Q: The target is a MarR family transcriptional regulator from Actinomycetes.

Target sequence: MAEPPAAEQPNWLDPHQLHDWKALAGVLVALPSALESQLRRDSGLSLFSYLVMAGLSEVPDRSMPMSELVAFTQGSASRLSHTVTQLERQGWVTRAPSPDNGRVTLATLTDEGLAKLAEAAPAHVAEVRKLVVDVLGRDELSAVGAACRTLLDALLGVGGCPGQTHPDPA

Starting minibinder sequence: SVSPEELYEYLQNFIAEQEKGEEGTEGARRAREFFTSLEPGSPEAEELAEFLRSVPEEEADRYLDHLMFYLSDERFDALYRLVKQ

Modelled complex:
Amino acid sequence: MAEPPAAEQPNWLDPHQLHDWKALAGVLVALPSALESQLRRDSGLSLFSYLVMAGLSEVPDRSMPMSELVAFTQGSASRLSHTVTQLERQGWVTRAPSPDNGRVTLATLTDEGLAKLAEAAPAHVAEVRKLVVDVLGRDELSAVGAACRTLLDALLGVGGCPGQTHPDPA
Amino acid sequence: SVSPEELYEYLQNFIAEQEKGEEGTEGARRAREFFTSLEPGSPEAEELAEFLRSVPEEEADRYLDHLMFYLSDERFDALYRLVKQ
């Protein structure tokens, strides 16, 4: 019969778990910083701005409720409000009340915003390849992807899948 | 407490690091320490918000754009509320 674990001691990581966790933690710090720097240097965009525009480009009419965009980008409402305001000033995004429900605000990627994204994407994809995709073998990338999806499911629940953002049904 | 001149210098060093890749300077280090230690509700957080309200909106928004990357969601939300009320 297995006894209950001793509740008074932390369940410390063993040396192998700690070794792998430190590697993951290092990537979680270094990778976003490198992508932020690349986008600012090459395109004048923050990483979050790029993600907003990319998300809008992938949905019908390039238009999404602000509440749904918050969920898609996994940012705070304040981060999204700030970012959309900046993108509006550039003419890349607009906000307007939904014709179906005036209490819902839609964010829409403009033709100029789509053009800016298209201009920025090749250098960004090249950086993603340089830092991640081409550093790993195919099997390693698949394993990382599977592990990350498992972690995202645990962290965000079943509704955290990227790319499944749809307009608000109301 | 922190003066408007000090806040401007912190922000300029912070932006220079992000936009030009000028990392590792003493100015950038001090700026990062100031912003990462900034507690919601502190006198320094209120002084930063007051400074951001005192400059043109476009300038304040540029500063917020850079701070957004480094601040936690909680700290950015708190600052944003004070600035945009």
């Amino acid at each position: 019969m297995a006894e209950p674990p001793a509740a008074e001691q932390p369940n410390w990581l063993d040396p192998h778990q700690l070794h792998d966790w430190k590697a993951l933690a290092g990537v979680l710090v270094a990778l976003p910083s490198a992508l932020e720097s690349q986008l600012r240097r090459d395109s004048g965009l923050s990483l979050f701005s790029y993600l907003v525009m990319a998300g809008l480009s992938e949905v019908p009419d390039r238009s999404m409720p602000m509440s749904e965009l918050v969920a898609f980008t996994q940012g705070s409402a304040s981060r999204l409000s700030h970012t959309v305001t900046q993108l509006e000033r550039q003419g890349w995004v607009t906000r307007a009340p939904s014709p179906d429900n005036g209490r819902v605000t839609l964010a829409t990627l403009t033709d100029e915003g789509l053009a800016k994204l298209a201009e920025a994407a090749p250098a960004h994809v090249a950086e993603v390849r340089k830092l991640v995709v081409d550093v790993l073998g195919r099997d390693e990338l698949s394993a990382v992807g599977a592990a990350c999806r498992t972690l995202l499911d645990a962290l965000l629940g079943v509704g955290g899948c990227p790319g499944q953002t749809h307009p608000d049904p109301a | 407490s922190v003066s408007p001149e000090e806040l401007y210098e912190y922000l300029q060093n912070f932006i220079a690091e992000q936009e030009k890749g000028e990392e590792g300077t003493e100015g950038a280090r001090r700026a990062r320490e100031f912003f990462t230690s900034l507690e919601p509700g502190s006198p320094e957080a209120e002084e930063l918000a007051e400074f951001l309200r005192s400059v043109p909106e476009e300038e304040a928004d540029r500063y917020l754009d850079h701070l957004m990357f480094y601040l936690s969601d909680e700290r950015f939300d708190a600052l944003y509320r004070l600035v945009k009320q």

All structures and outcomes here are computed predictions, not measurements.

Binder D65, on helix 4, forms a salt bridge with target R40 and rests against target H82. True or false: the D65Y mutant is predicted to bind less tightly than the starting design.

A: True, far less tightly, and no reliable pose emerges. Tyrosine removes the negative charge that pairs with the arginine and probably crowds the site. The starting design remains the parent sequence, the best so far, on which each mutant is built.

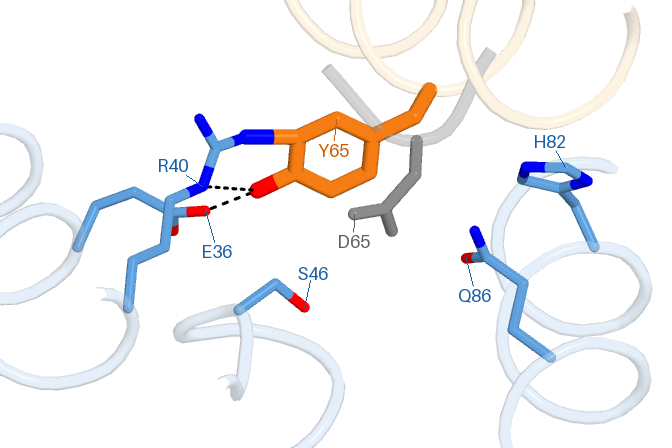
D65Y, with the old side chain in gray, the new one in orange and target residues, including R40 and H82, in blue. Dashes in these pictures mark polar contacts in a single prediction; the text goes by what most predictions agree on, which may be fewer bonds.

Q: Binder D61, also on helix 4, contacts target H82 and Q86 and makes a salt bridge to target R89. Is it true that D61N would leave predicted binding unaffected?

A: No, binding is predicted to drop, and the binder's placement becomes uncertain. Asparagine keeps roughly the same shape, which suggests that the charge facing target R89 matters.

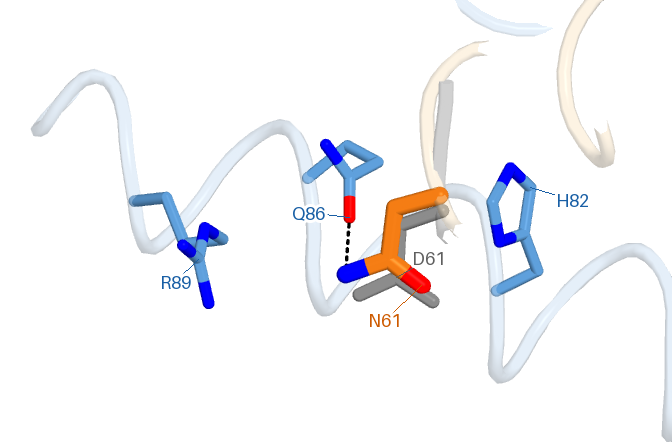
D61N beside target H82, Q86 and R89.

Q: On helix 4, binder E58 and L64 graze target R89 and H82 respectively, while binder F69 lies against target P32, S33 and E36. Suppose E58R/L64N/F69L were introduced. What would happen?

A: Predicted binding would weaken sharply, leaving no dependable pose. Arginine might repel target R89, and asparagine might destabilize the helix, but no single substitution can be blamed.

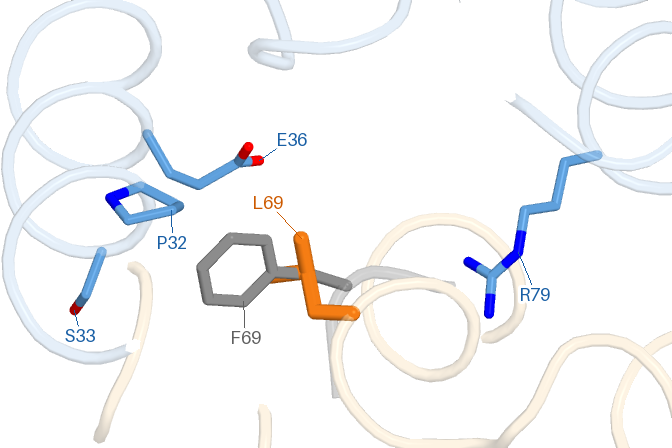
F69L with target P32, S33 and E36.

Q: F69K alone replaces that ring lying on target P32, S33 and E36. True or false: this mutant is predicted to bind less tightly than the parent sequence.

A: True, modelled binding is weaker. The new contacts are uncertain, but lysine may bring an unwelcome positive charge near target R40 and R79.

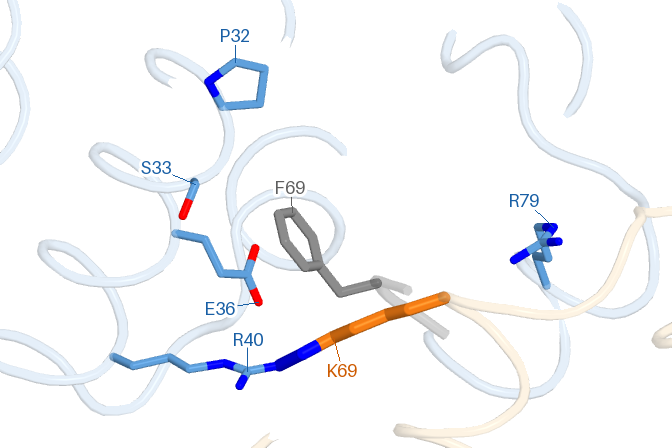
F69K among target P32, S33, E36, R40 and R79.

Q: Is it true that D65W, replacing the aspartate that meets target R40 and H82, would leave predicted binding unaffected?

A: No, it is expected to fall steeply, with no convincing pose. Like tyrosine, tryptophan puts a large neutral ring where a small acid apparently fits better.

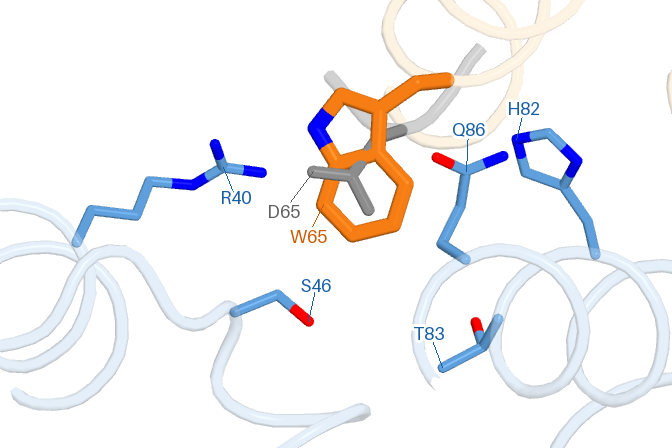
D65W near target R40, H82 and Q86.

Q: Binder M68, on helix 4, nestles among target F48, R79 and H82. Suppose M68I were introduced. How would binding respond?

A: It would probably weaken, and the predicted complex is unreliable. Isoleucine is still hydrophobic, but it branches next to the backbone and may not reach in as flexible methionine does.

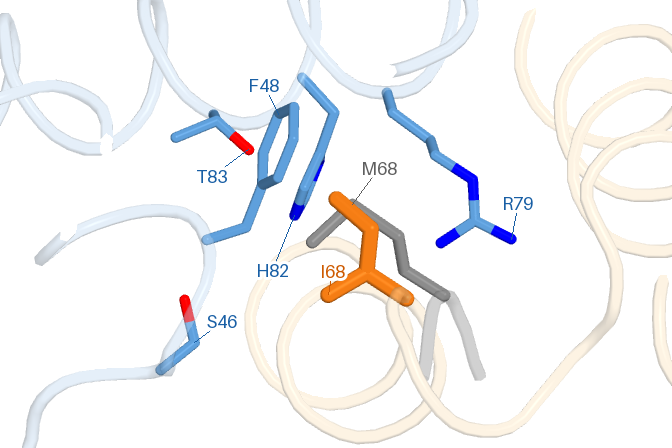
M68I with target F48, R79 and H82.

Q: Binder D73, on helix 5, touches target S76 and forms a salt bridge with target R79. True or false: D73N is predicted to bind less tightly than the parent sequence.

A: False; it is predicted to bind more tightly, and becomes the parent sequence. Asparagine hydrogen-bonds to target R79 and the backbone of target G75. Binder S72 gains a backbone hydrogen bond to target R79, though binder D77 loses its hydrogen bond to target S78. An amide can donate hydrogen bonds as well as accept them, which may suit this target loop.

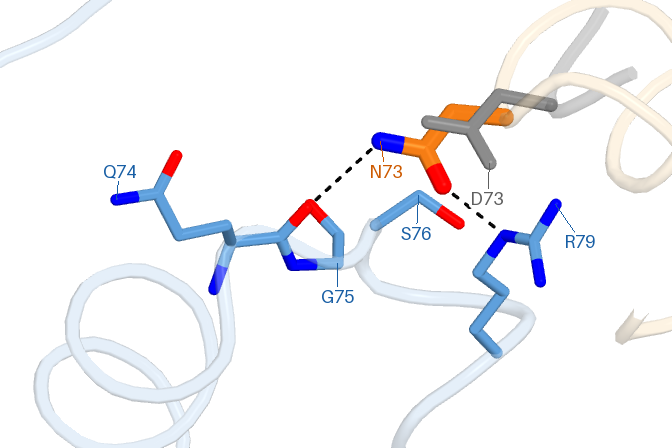
D73N beside target G75, S76 and R79.

Q: Binder loop residues L71 and S72 make backbone hydrogen bonds to target R79, and binder D77, on helix 5, contacts target S76 and S78. Is it true that L71M/S72E/D77P would leave predicted binding unaffected?

A: No, computed binding drops greatly, and the binder cannot be placed reliably. Proline may distort helix 5 and cannot replace the aspartate's hydrogen bonding, although the other substitutions could contribute.

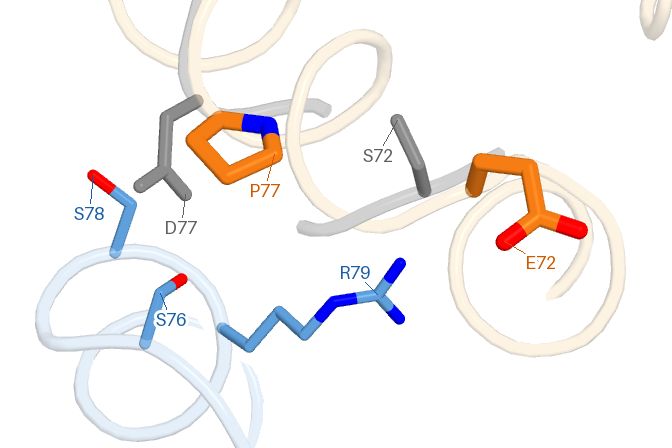
D77P and S72E laid onto the parent sequence's pose, with target S76, S78 and R79.

Q: Binder E19, on helix 1, brushes target R40; binder E57, on helix 4, forms a salt bridge with target R89; and binder L71 has that backbone bond to target R79. Suppose E19D/E57M/L71E were introduced. What would follow?

A: Binding is predicted to weaken. Binder D19 only skims target R40 and R41, binder E71 keeps the backbone bond, and binder M57 makes no lasting contact. The lost salt bridge is one plausible cause, though it is not tested alone.

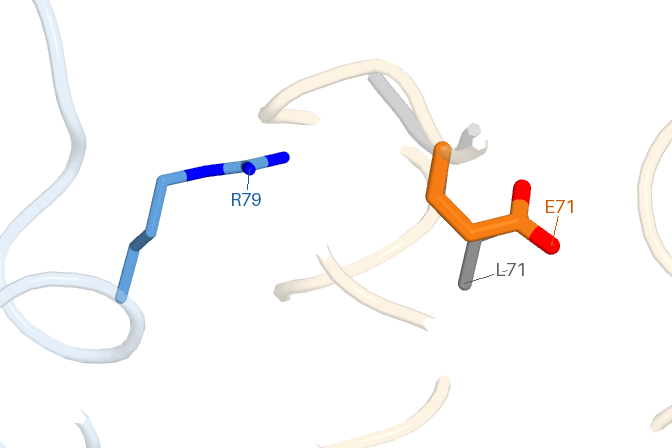
L71E next to target R79.

Q: Binder Y80, on helix 5, leans on target S78 and H82. True or false: Y80L is predicted to bind less tightly than the parent sequence.

A: True, predicted binding is weaker. Leucine reaches only target S78, while binder N73 and F76 lose packing against target R79 and S78 respectively. The ring probably helps seat the whole helix.

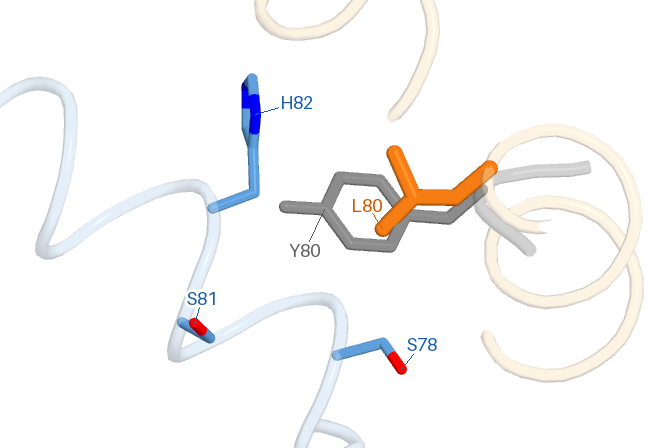
Y80L with target S78, S81 and H82.

Q: Binder N73 hydrogen-bonds to target G75 and R79. Is it true that N73L would leave predicted binding unaffected?

A: No, a large drop is predicted, without a trustworthy pose. Leucine is similar in size, but its side chain cannot hydrogen-bond, so polarity seems important here.

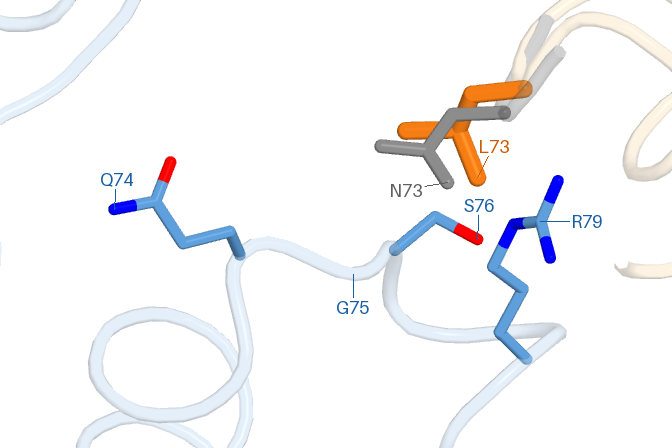
N73L laid onto the parent sequence's pose, near target G75, S76 and R79.

Q: Binder D61 now rests on target H82 and pairs with target R89. Suppose D61H were introduced. What would happen to binding?

A: It would be expected to weaken. Histidine touches target H82 and Q86 and hydrogen-bonds to the latter, but the salt bridge is gone. As with asparagine, a largely neutral side chain seems a poor replacement for the charge.

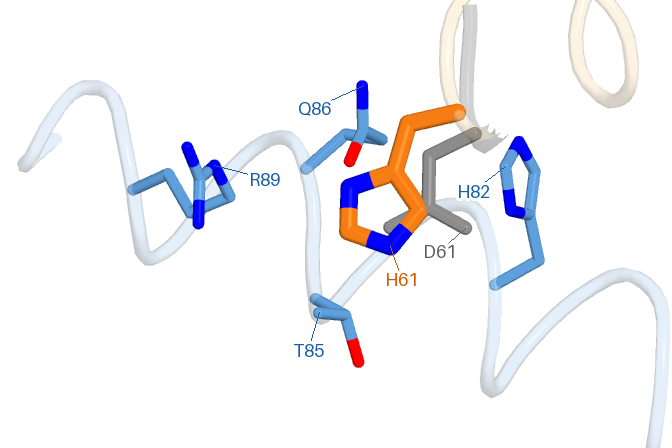
D61H beside target H82, Q86 and R89.

Q: Binder M68 now sits against target F48 and R79, with a backbone hydrogen bond to that arginine. True or false: M68F is predicted to bind less tightly than the parent sequence.

A: True, and the predicted loss is large. Phenylalanine keeps the same contacts, so they do not explain the result. A rigid ring may simply fit less comfortably than methionine.

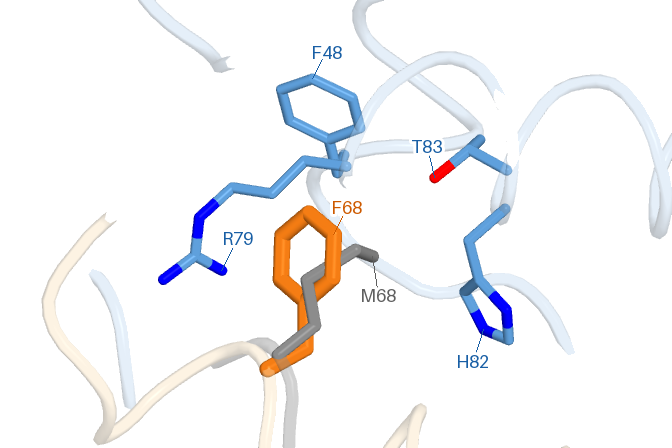
M68F among target F48, R79 and H82.

Q: Binder E57 pairs with target R89, binder L64 lightly touches target H82, and binder F69 covers target P32, S33 and E36. Is it true that E57Q/L64E/F69M would leave predicted binding unaffected?

A: No, modelled binding falls sharply, and no clear pose emerges. Losing the salt bridge or putting a charge at a hydrophobic position could be responsible; the effects cannot be separated.

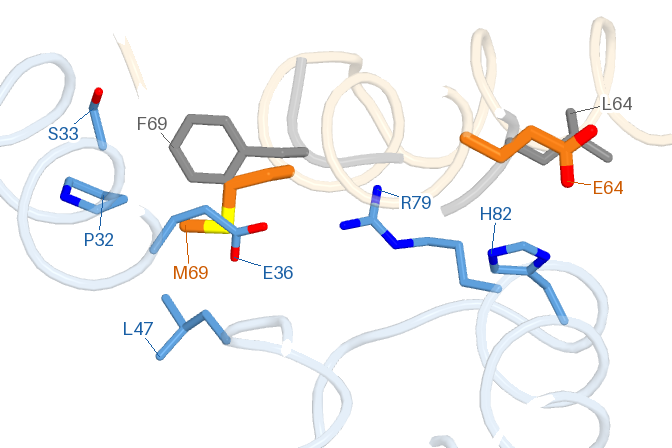
F69M and L64E with target P32, S33, E36 and H82.

Q: Suppose F69P were introduced, again replacing the ring on target P32, S33 and E36. What would binding do?

A: It is predicted to improve, and the substitution joins the parent sequence. Proline touches only target E36, so the ring's broader contact appears dispensable. The contacts do not explain the gain; perhaps proline favors a useful backbone shape near the end of helix 4.

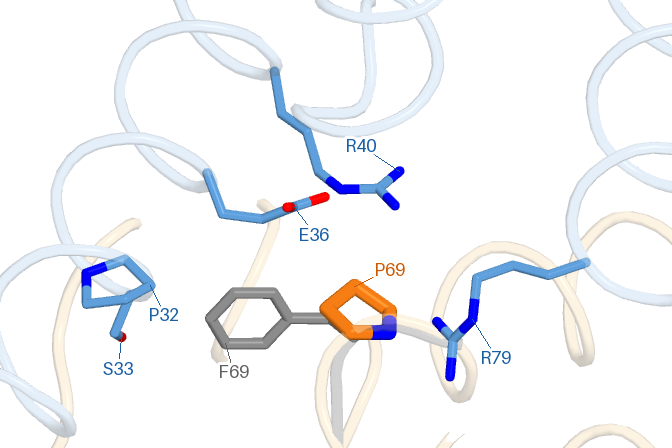
F69P near target P32, S33 and E36.

Q: Binder F14, Y63 and R75, on helices 1, 4 and 5, make no consistent contact with the target. True or false: F14I/Y63F/R75Q is predicted to bind less tightly than the parent sequence.

A: False; predicted binding is tighter, and all three are carried forward. The new residues make no consistent target contact either, so the effect is presumably indirect, perhaps through internal packing or reduced positive charge. None can be credited individually.

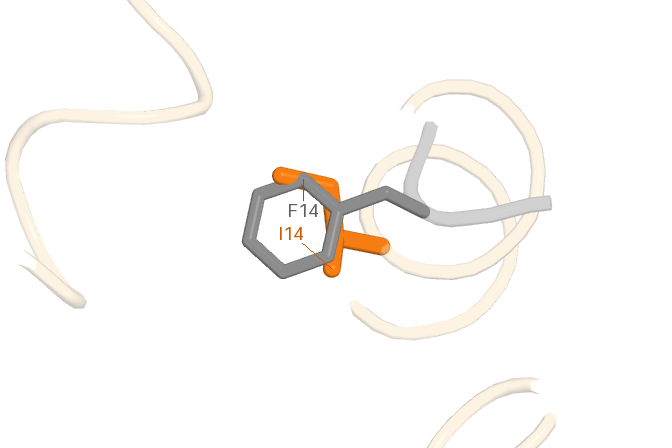
F14I, with no target residue close enough to be drawn.

Q: Is it true that Y80N, replacing the tyrosine on target S78 and H82, would leave predicted binding unaffected?

A: No, it is expected to drop. Asparagine hydrogen-bonds to target S78 but misses target H82. Binder L64 gains contact with that histidine, while binder F76 loses contact with target S78. As with leucine, the smaller side chain seems unable to span the tyrosine's site.

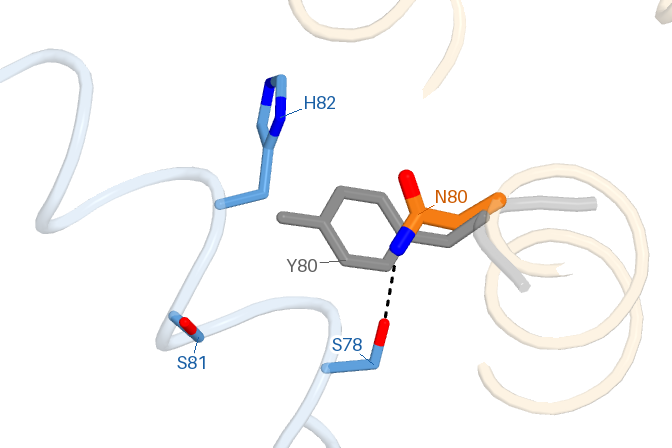
Y80N beside target S78, S81 and H82.

Q: Which design is best overall?

A: The one carrying F14I/Y63F/F69P/D73N/R75Q. It is predicted to bind far better than the starting design, with a confidently modelled interface.

Final sequence: SVSPEELYEYLQNIIAEQEKGEEGTEGARRAREFFTSLEPGSPEAEELAEFLRSVPEEEADRFLDHLMPYLSNEQFDALYRLVKQ

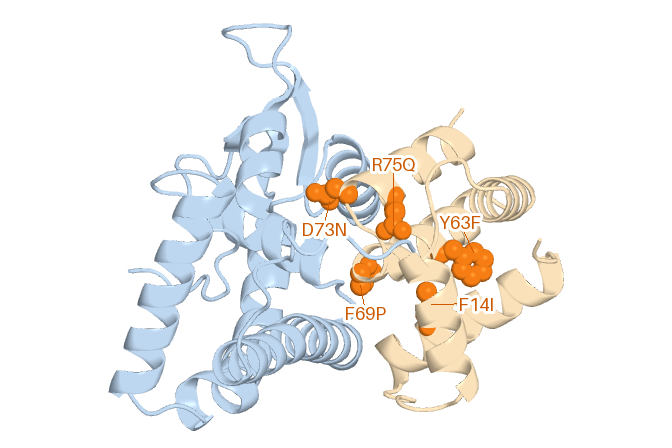
The final complex, with the target in pale blue, the binder in pale orange and side chains that differ from the start as orange spheres.

Q: What does this target want from a binder?

A: The predictions favor an interface carried by binder helices 4 and 5. On helix 4, they favor the acids D61 and D65, paired with target R89 and R40 respectively, and flexible, hydrophobic M68 against target F48, R79 and H82. Proline is preferred at binder position 69, ahead of a loop making backbone hydrogen bonds to target R79.

On helix 5, they favor the neutral amide of N73, bonding to target R79 and the backbone of target Q74 and G75, and aromatic Y80 across target S78 and H82. Binder F76 and D77 add packing and hydrogen bonding nearby, though neither is varied alone.

In the binder, the predictions argue against neutralizing position 61, bulky rings at 65, isoleucine or phenylalanine at 68, lysine at 69, a nonpolar side chain at 73 and smaller side chains at 80.